The target is a bacterial 2Fe-2S ferredoxin-type domain-containing protein: MVAMTFVQASGDRKTVQGLEGESVMQVARRHGLPGIVADCGGELSCATCHVMVDEQWLATMPVLSPDEEEMLECTAETPSASSRLACQLRLTPAHDGLVVHVPRSQK

The starting binder is an antibody Fv: VH: EVQLVQSGAEVKKPGESLKISCKGSGYTFTSYRIGWVRQMPGKGLEWMGIIHPRNSDIRYSPSFQGQVTISADKSITTAYLQWSSLKASDTAMYYCARLRVVTFDLYWGQGTLVTVSS VL: DIVMTQTPLSSPVTLGQPASISCRSSQSLLIGHYDGYLSWLQQRPGQPPRLLIYDRTKRASGVPDRFSGSGAGTDFTLKISRVEAEDVGVYYCMQHREYPFTFGGGTKVEIK

Predicted starting complex, target first:
């Protein structure tokens, strides 16, 4: 089990348990967290699972693929160097305590 | 080699329409936003608005909303800035700029001088 | 809208001496602990702007190491450690944390 925290745009924080190998998107959906839509279900054909990874955790993220980068440039809110698509982030034991920030909107 | 080539200088009268262009080459046009920036004589820079050609998402700055039209034609890798009725206060240098924010990059065209006088 | 305020408006500098330009945002540019939404531009006389510093501190390609960026949150600084004749121009900060993107008012650097 890997604990992780979602920080809403309001500042509200929710810490939930994820499974190793589960994506951040899957964790959010399974726990009913607001603000992650994931219209394409993780197919990397939409930009509706945008999160900003907390700076302390950026170095633990997988290498940004060109396809993910292209989709991030299409997110509803302006992305940044900390932006990832939640469907592309799979939990490992090294991610215990992971913090991500949820943008105000995905559309 | 990346290039943003803007259309030539314009001398116009108040009330005339105008459409200026910014042609991108040497990169994948749909992978970058194109923004338009105004610089009035002796003044600073102002974002007018930004278009993402992939999905035609357009974001105008509030003072330019309804004052200009921004568009793009992917088939010829060209962005446009357009006025339906010019005013003397539209006299300025207009830059297009290519922008990407995840892997940050910002590249500028050479500018188009628009002069509006009676 | 995030307002970007630059000081000074003009910075006359003796050749070879340092220059320092301040930029303040009306809101924090942080999301979480990330604050890389700030860039600096240089506009030499008669030329279009060019990217100088991005992600708050990173020099763009071809920018000499006498240029450095620093700061966090709402307060940012561009420094030129040793001003050269080619550094004459107007310098702008820019934020891209949220739409609309906004520039500072500019700081003119000139040799006295």

The site centers on an acidic target helix bearing E69, E70 and E73, the following loop through S82, and a neighboring patch around M52, D54, E55 and H101. Binder residues are marked heavy or light, and unmarked residues are the target's. Numbering is sequential along each chain.

Structures and outcomes alike are computed rather than measured, so every verdict on binding is a prediction from a modeled interface. Each variant is built on and compared with the template, the best design so far.

## Variant 1

Q: What does heavy N55D do in CDR-H2?

A: It scores below the template. Heavy N55 only grazes C74, and the variant cannot be placed reliably. Added negative charge may be unwelcome near the acidic helix.

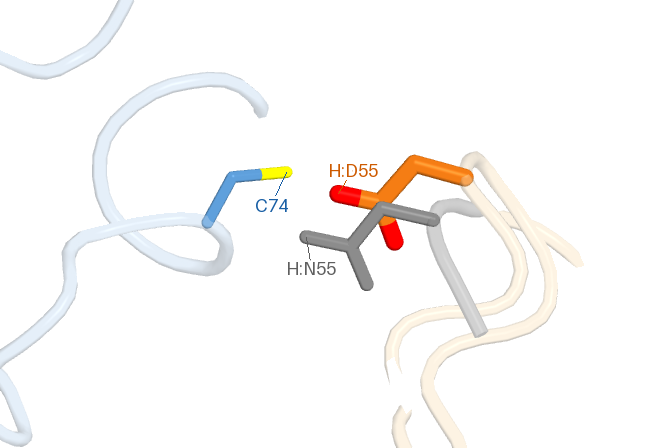
Heavy N55D near C74, with the old side chain gray, the new one orange and the target blue. Dashes in these pictures mark polar contacts in a single prediction; the text goes by what most predictions agree on, which may be fewer bonds.

## Variant 2

Q: How do light H33F and light Y34I fare together in CDR-L1?

A: The calculation disfavors them. Light H33 hydrogen-bonds to D54 and rests against E55, while light Y34 lies along S80, A81 and S82. The new contacts are uncertain. Both replacements remove polar groups from a largely polar patch, and either could be responsible.

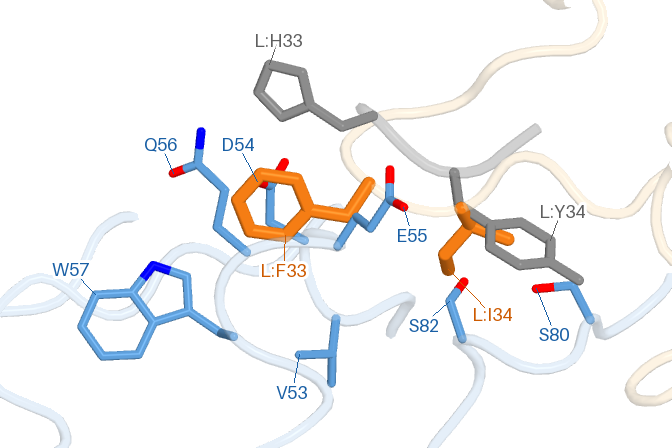
Light H33F and Y34I, overlaid on the template's pose, near D54, E55, S80 and S82.

## Variant 3

Q: What follows from heavy R59I in CDR-H2?

A: It is expected to reduce affinity sharply. Heavy R59 hydrogen-bonds to the A76 backbone. No dependable pose emerges, but isoleucine's short, nonpolar side chain cannot make that bond, which probably matters.

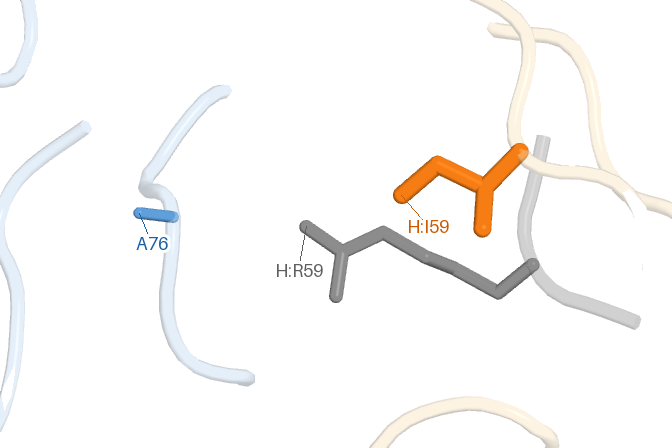
Heavy R59I beside A76.

## Variant 4

Q: What happens with light H33N plus light E98D?

A: They score about level with the template, which stays. Light N33 keeps the hydrogen bond to D54 and contact with E55, and light D98 keeps a salt bridge to R104. Elsewhere, heavy R100 loses its bridge to E73 and light H96 its backbone bond to T78, with little net effect.

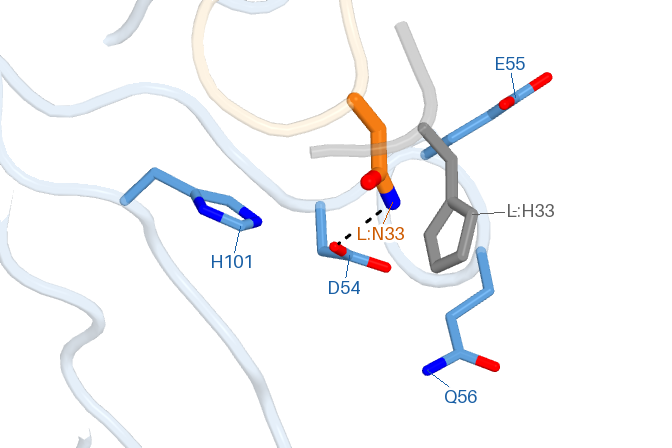
Light H33N among D54, E55, Q56 and H101.

## Variant 5

Q: How does heavy V102W compare in CDR-H3?

A: It scores far below the template. Heavy V102 nestles among E69, L72, E73 and P79, its backbone bonding to E73. The variant's placement is unresolved, but tryptophan is probably too large for this space.

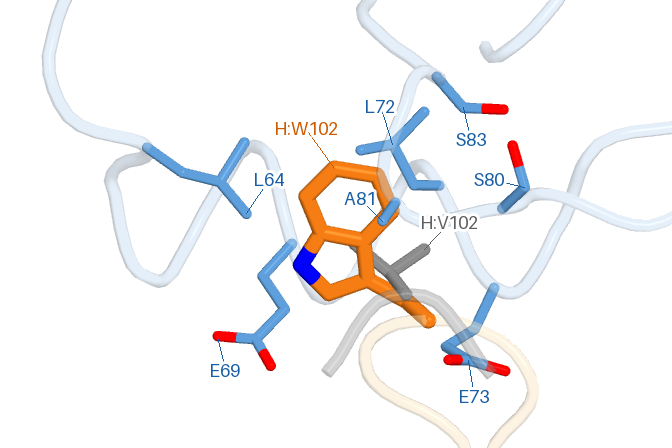
Heavy V102W with L64, E69, L72 and E73.

## Variant 6

Q: What is the effect of heavy S31N in CDR-H1?

A: It is disfavored by the calculation. Heavy S31 hydrogen-bonds to E70. Asparagine can also donate such a bond, but its extra length may spoil the geometry; the model is too uncertain to say.

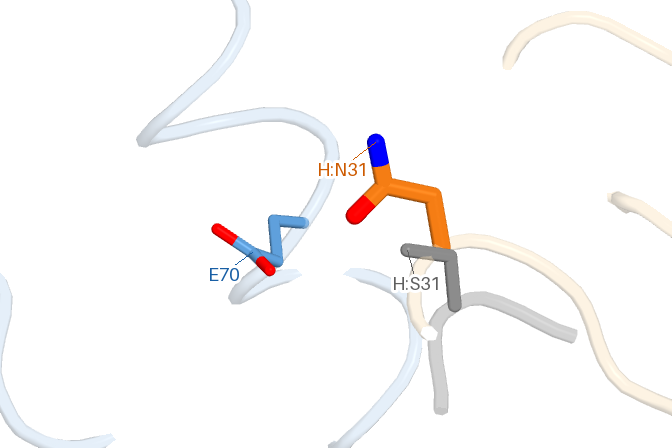
Heavy S31N beside E70.

## Variant 7

Q: Where does heavy R100K with light G36P rank?

A: The pair scores below the template. Heavy R100 forms salt bridges with E69, E70 and E73, whereas light G36 has no lasting target contact. The new arrangement is unclear. Lysine may bridge these acids less well, or proline may distort CDR-L1.

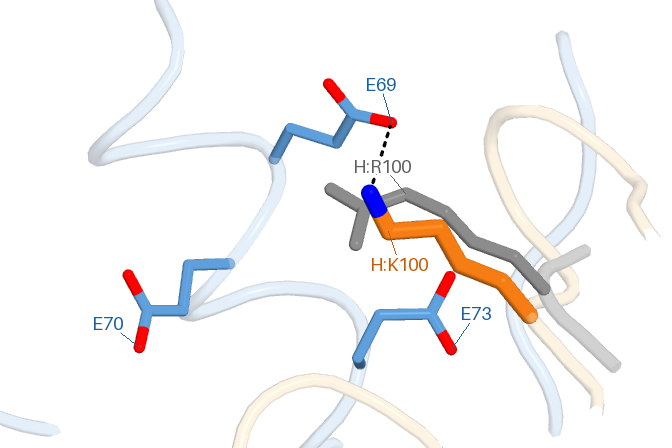
Heavy R100K with E69, E70 and E73.

## Variant 8

Q: What does heavy R54Y bring to CDR-H2?

A: The replacement is expected to reduce affinity. Heavy R54 pairs with E70 and leans on C74, while tyrosine merely brushes C74. Heavy V101 gains contact with T78, apparently too little to offset the lost salt bridge.

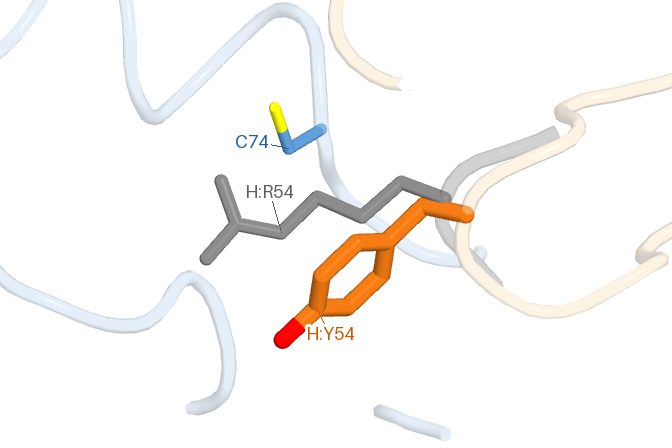
Heavy R54Y near C74, with the old binder overlaid on the new pose.

## Variant 9

Q: How do heavy R100Y and light Y37T perform together?

A: The calculation strongly disfavors them. Tyrosine cannot reproduce heavy R100's salt bridges, and threonine may not reach S80, which light Y37 touches and hydrogen-bonds to. There is no trustworthy pose, and the two effects cannot be separated here.

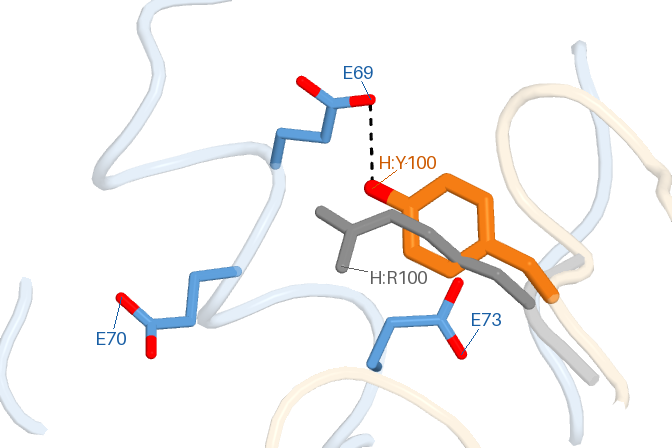
Heavy R100Y with E69, E70 and E73.

## Variant 10

Q: What about light H33V alone?

A: It scores below the template. Valine's position is unsettled, but it puts a branched, nonpolar group where histidine meets D54 and E55. Like phenylalanine, it may be a poor neighbor for these acids.

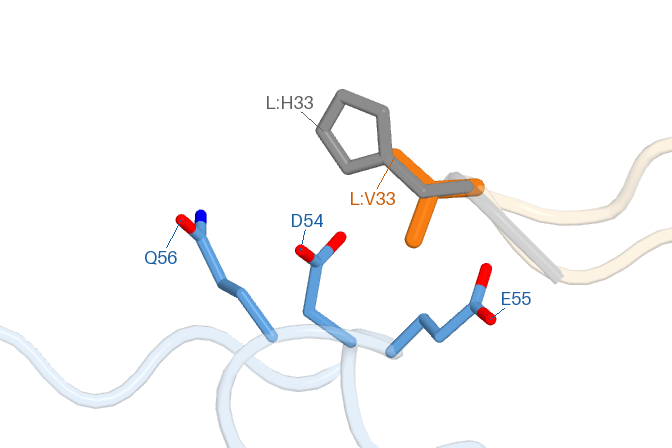
Light H33V near D54, E55 and Q56.

## Variant 11

Q: How does the interface respond to heavy R100E?

A: A large reduction in affinity is expected. Glutamate reverses the charge that pairs with E69, E70 and E73. Repulsion is the likely cause, although the new contacts cannot be assigned.

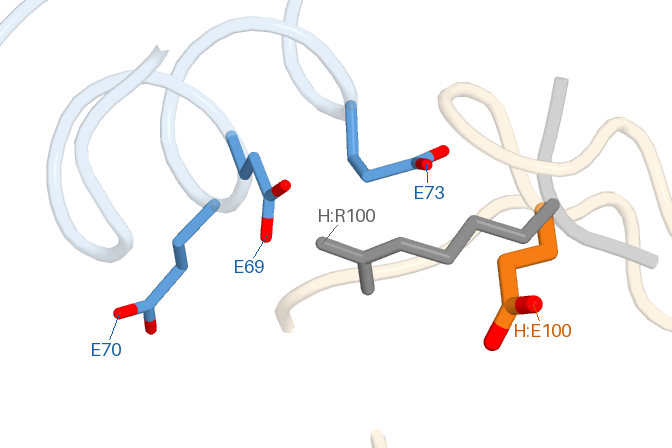
Heavy R100E with E69, E70 and E73.

## Variant 12

Q: What comes of light Y37L in CDR-L1?

A: The calculation disfavors it. Leucine lacks the ring and hydroxyl that light Y37 offers S80. Its placement is doubtful, but it plausibly gives up that interaction with nothing in return.

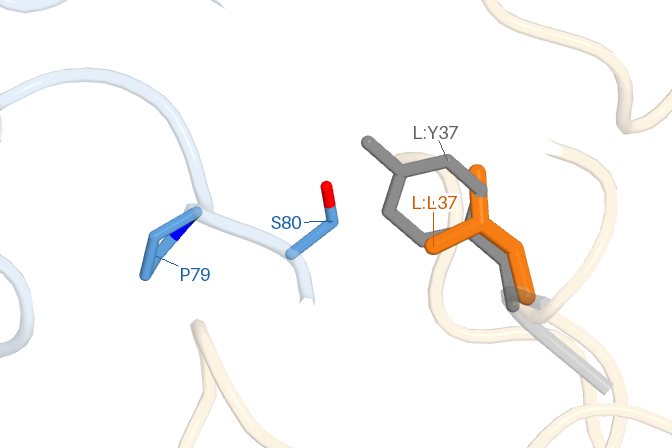
Light Y37L, overlaid on the template's pose, near P79 and S80.

## Variant 13

Q: How does light G32S fare?

A: Predicted affinity is essentially unchanged, and the template stays. Light G32 only skims D54 and H101, and serine finds no stable partner. The links from heavy R100 to E73, light H96 to T78 and light E98 to R104 weaken or vanish, so contacts alone do not explain the tie.

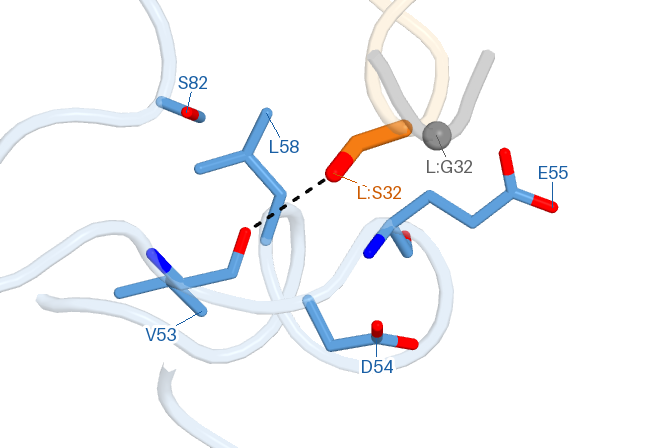
Light G32S near D54, E55 and L58, with the old binder overlaid on the new pose.

## Variant 14

Q: What does heavy R33K do in CDR-H1?

A: It scores above the template and is carried forward. Like arginine, lysine forms a salt bridge with E73 and hydrogen-bonds to its backbone. Meanwhile, heavy R100 loses its bridge to E73, and heavy V102 its packing there. These contacts do not explain the gain.

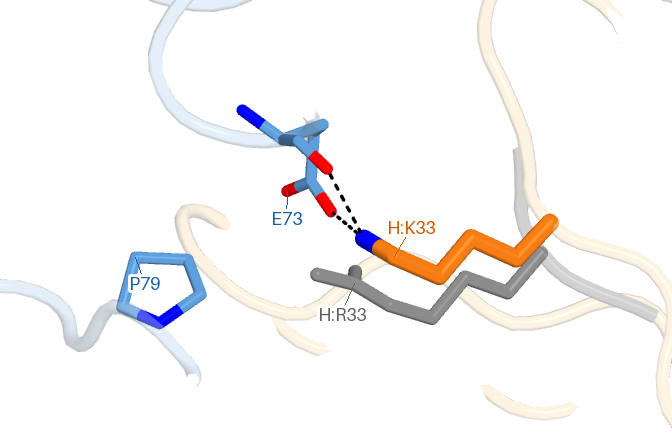
Heavy R33K with E73 and P79.

## Variant 15

Q: What results from light H33G?

A: The calculation favors it, and it joins the template. Light H33 touches and hydrogen-bonds to D54 in the outgoing template, whereas glycine just grazes E55. However, neighboring light G32 gains a backbone-to-backbone hydrogen bond with E55. Glycine's flexibility probably lets the loop settle against the target.

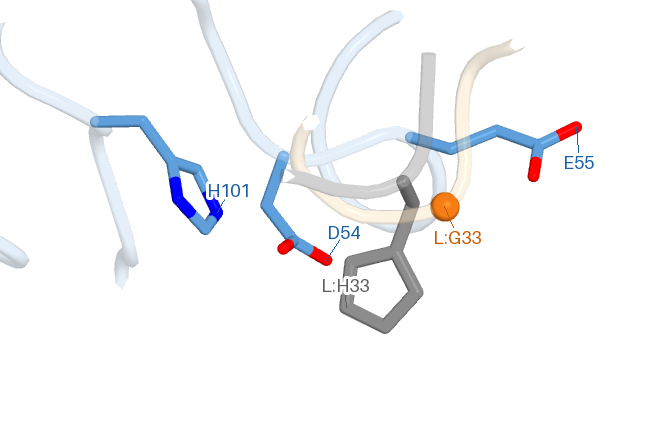
Light H33G near D54, E55 and H101.

## Variant 16

Q: How does light G32H with light Y37T compare?

A: The pair is expected to enhance affinity, and both enter the template. Light H32 keeps the backbone bond to E55, lies against M52 and H101, and hydrogen-bonds to H101. Light T37 gives up tyrosine's hold on S80. The histidine contacts may outweigh that loss, but neither replacement is tested alone.

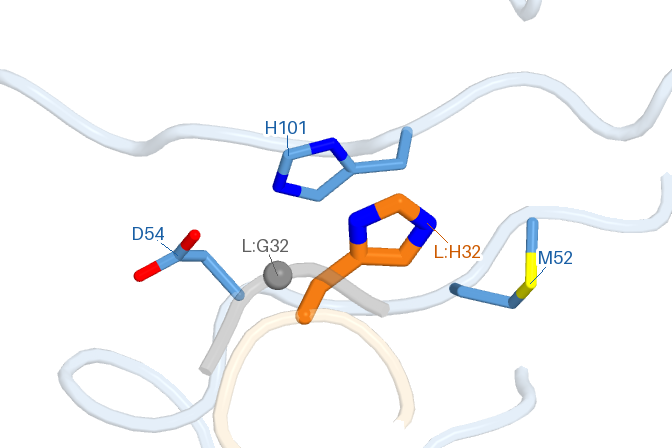
Light G32H with M52, D54 and H101.

## Variant 17

Q: What happens with heavy T103A plus light I31L?

A: They score below the template. Heavy T103 hydrogen-bonds to E69 through both side chain and backbone, while alanine hardly reaches it. Light L31 contacts M52 as isoleucine does. The lost bonds are the likelier cause, though this variant cannot isolate them.

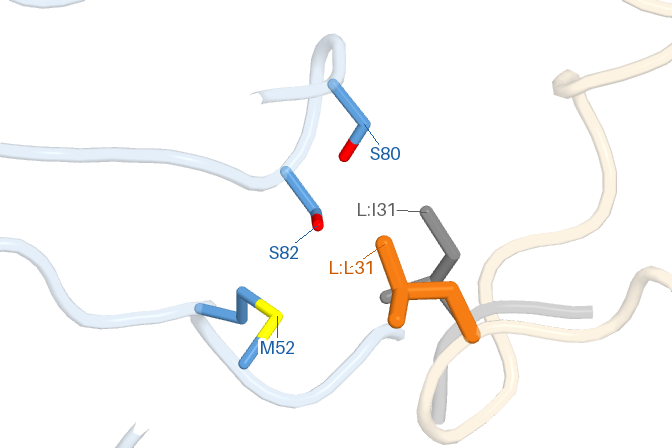
Light I31L with M52, S80 and S82.

## Variant 18

Q: What is the effect of light H32Y?

A: It is disfavored by the calculation. Tyrosine still rests against M52 and H101, but the hydrogen bonds to H101 and the E55 backbone disappear. Ring packing alone seems not to match histidine's polar fit.

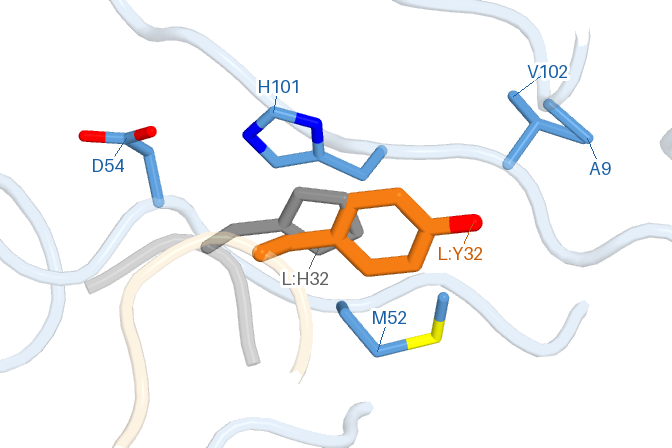
Light H32Y with M52, D54 and H101.

## The final design and the target's preferences

The best design is variant 16, which carries heavy R33K with light G32H, H33G and Y37T. It scores far above the start, with a confidently predicted interface.

Its sequence is: VH: EVQLVQSGAEVKKPGESLKISCKGSGYTFTSYKIGWVRQMPGKGLEWMGIIHPRNSDIRYSPSFQGQVTISADKSITTAYLQWSSLKASDTAMYYCARLRVVTFDLYWGQGTLVTVSS VL: DIVMTQTPLSSPVTLGQPASISCRSSQSLLIHGYDGTLSWLQQRPGQPPRLLIYDRTKRASGVPDRFSGSGAGTDFTLKISRVEAEDVGVYYCMQHREYPFTFGGGTKVEIK

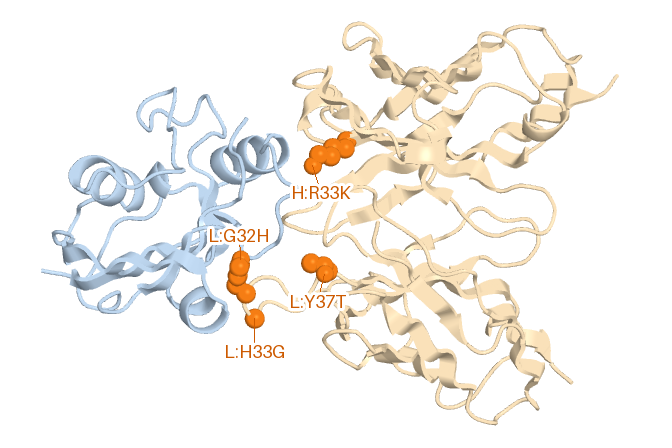
The final complex, with the target pale blue, the binder pale orange and side chains that differ from the start as orange spheres.

At the acidic helix, the predictions favor positive charge: heavy K33 for E73, heavy R54 for E70 and heavy R100 for E69. The small hydroxyl residues heavy S31 and T103 add hydrogen bonds, and compact heavy V101 and V102 bond to E73 through their backbones. Along the target loop, heavy R59 reaches the A76 backbone, light Y99 and F101 meet T78, and light Y34 covers S80 through S82.

At the neighboring patch, the favored combination is light I31 against M52, light H32 bonded to H101 and E55, and a flexible light G33. Light T37 is supported only alongside light H32.

The predictions argue against negative charge near the helix, uncharged replacements for the contacting heavy-chain arginines, great bulk at heavy position 102, nonpolar side chains at light position 33, and tyrosine in place of light H32.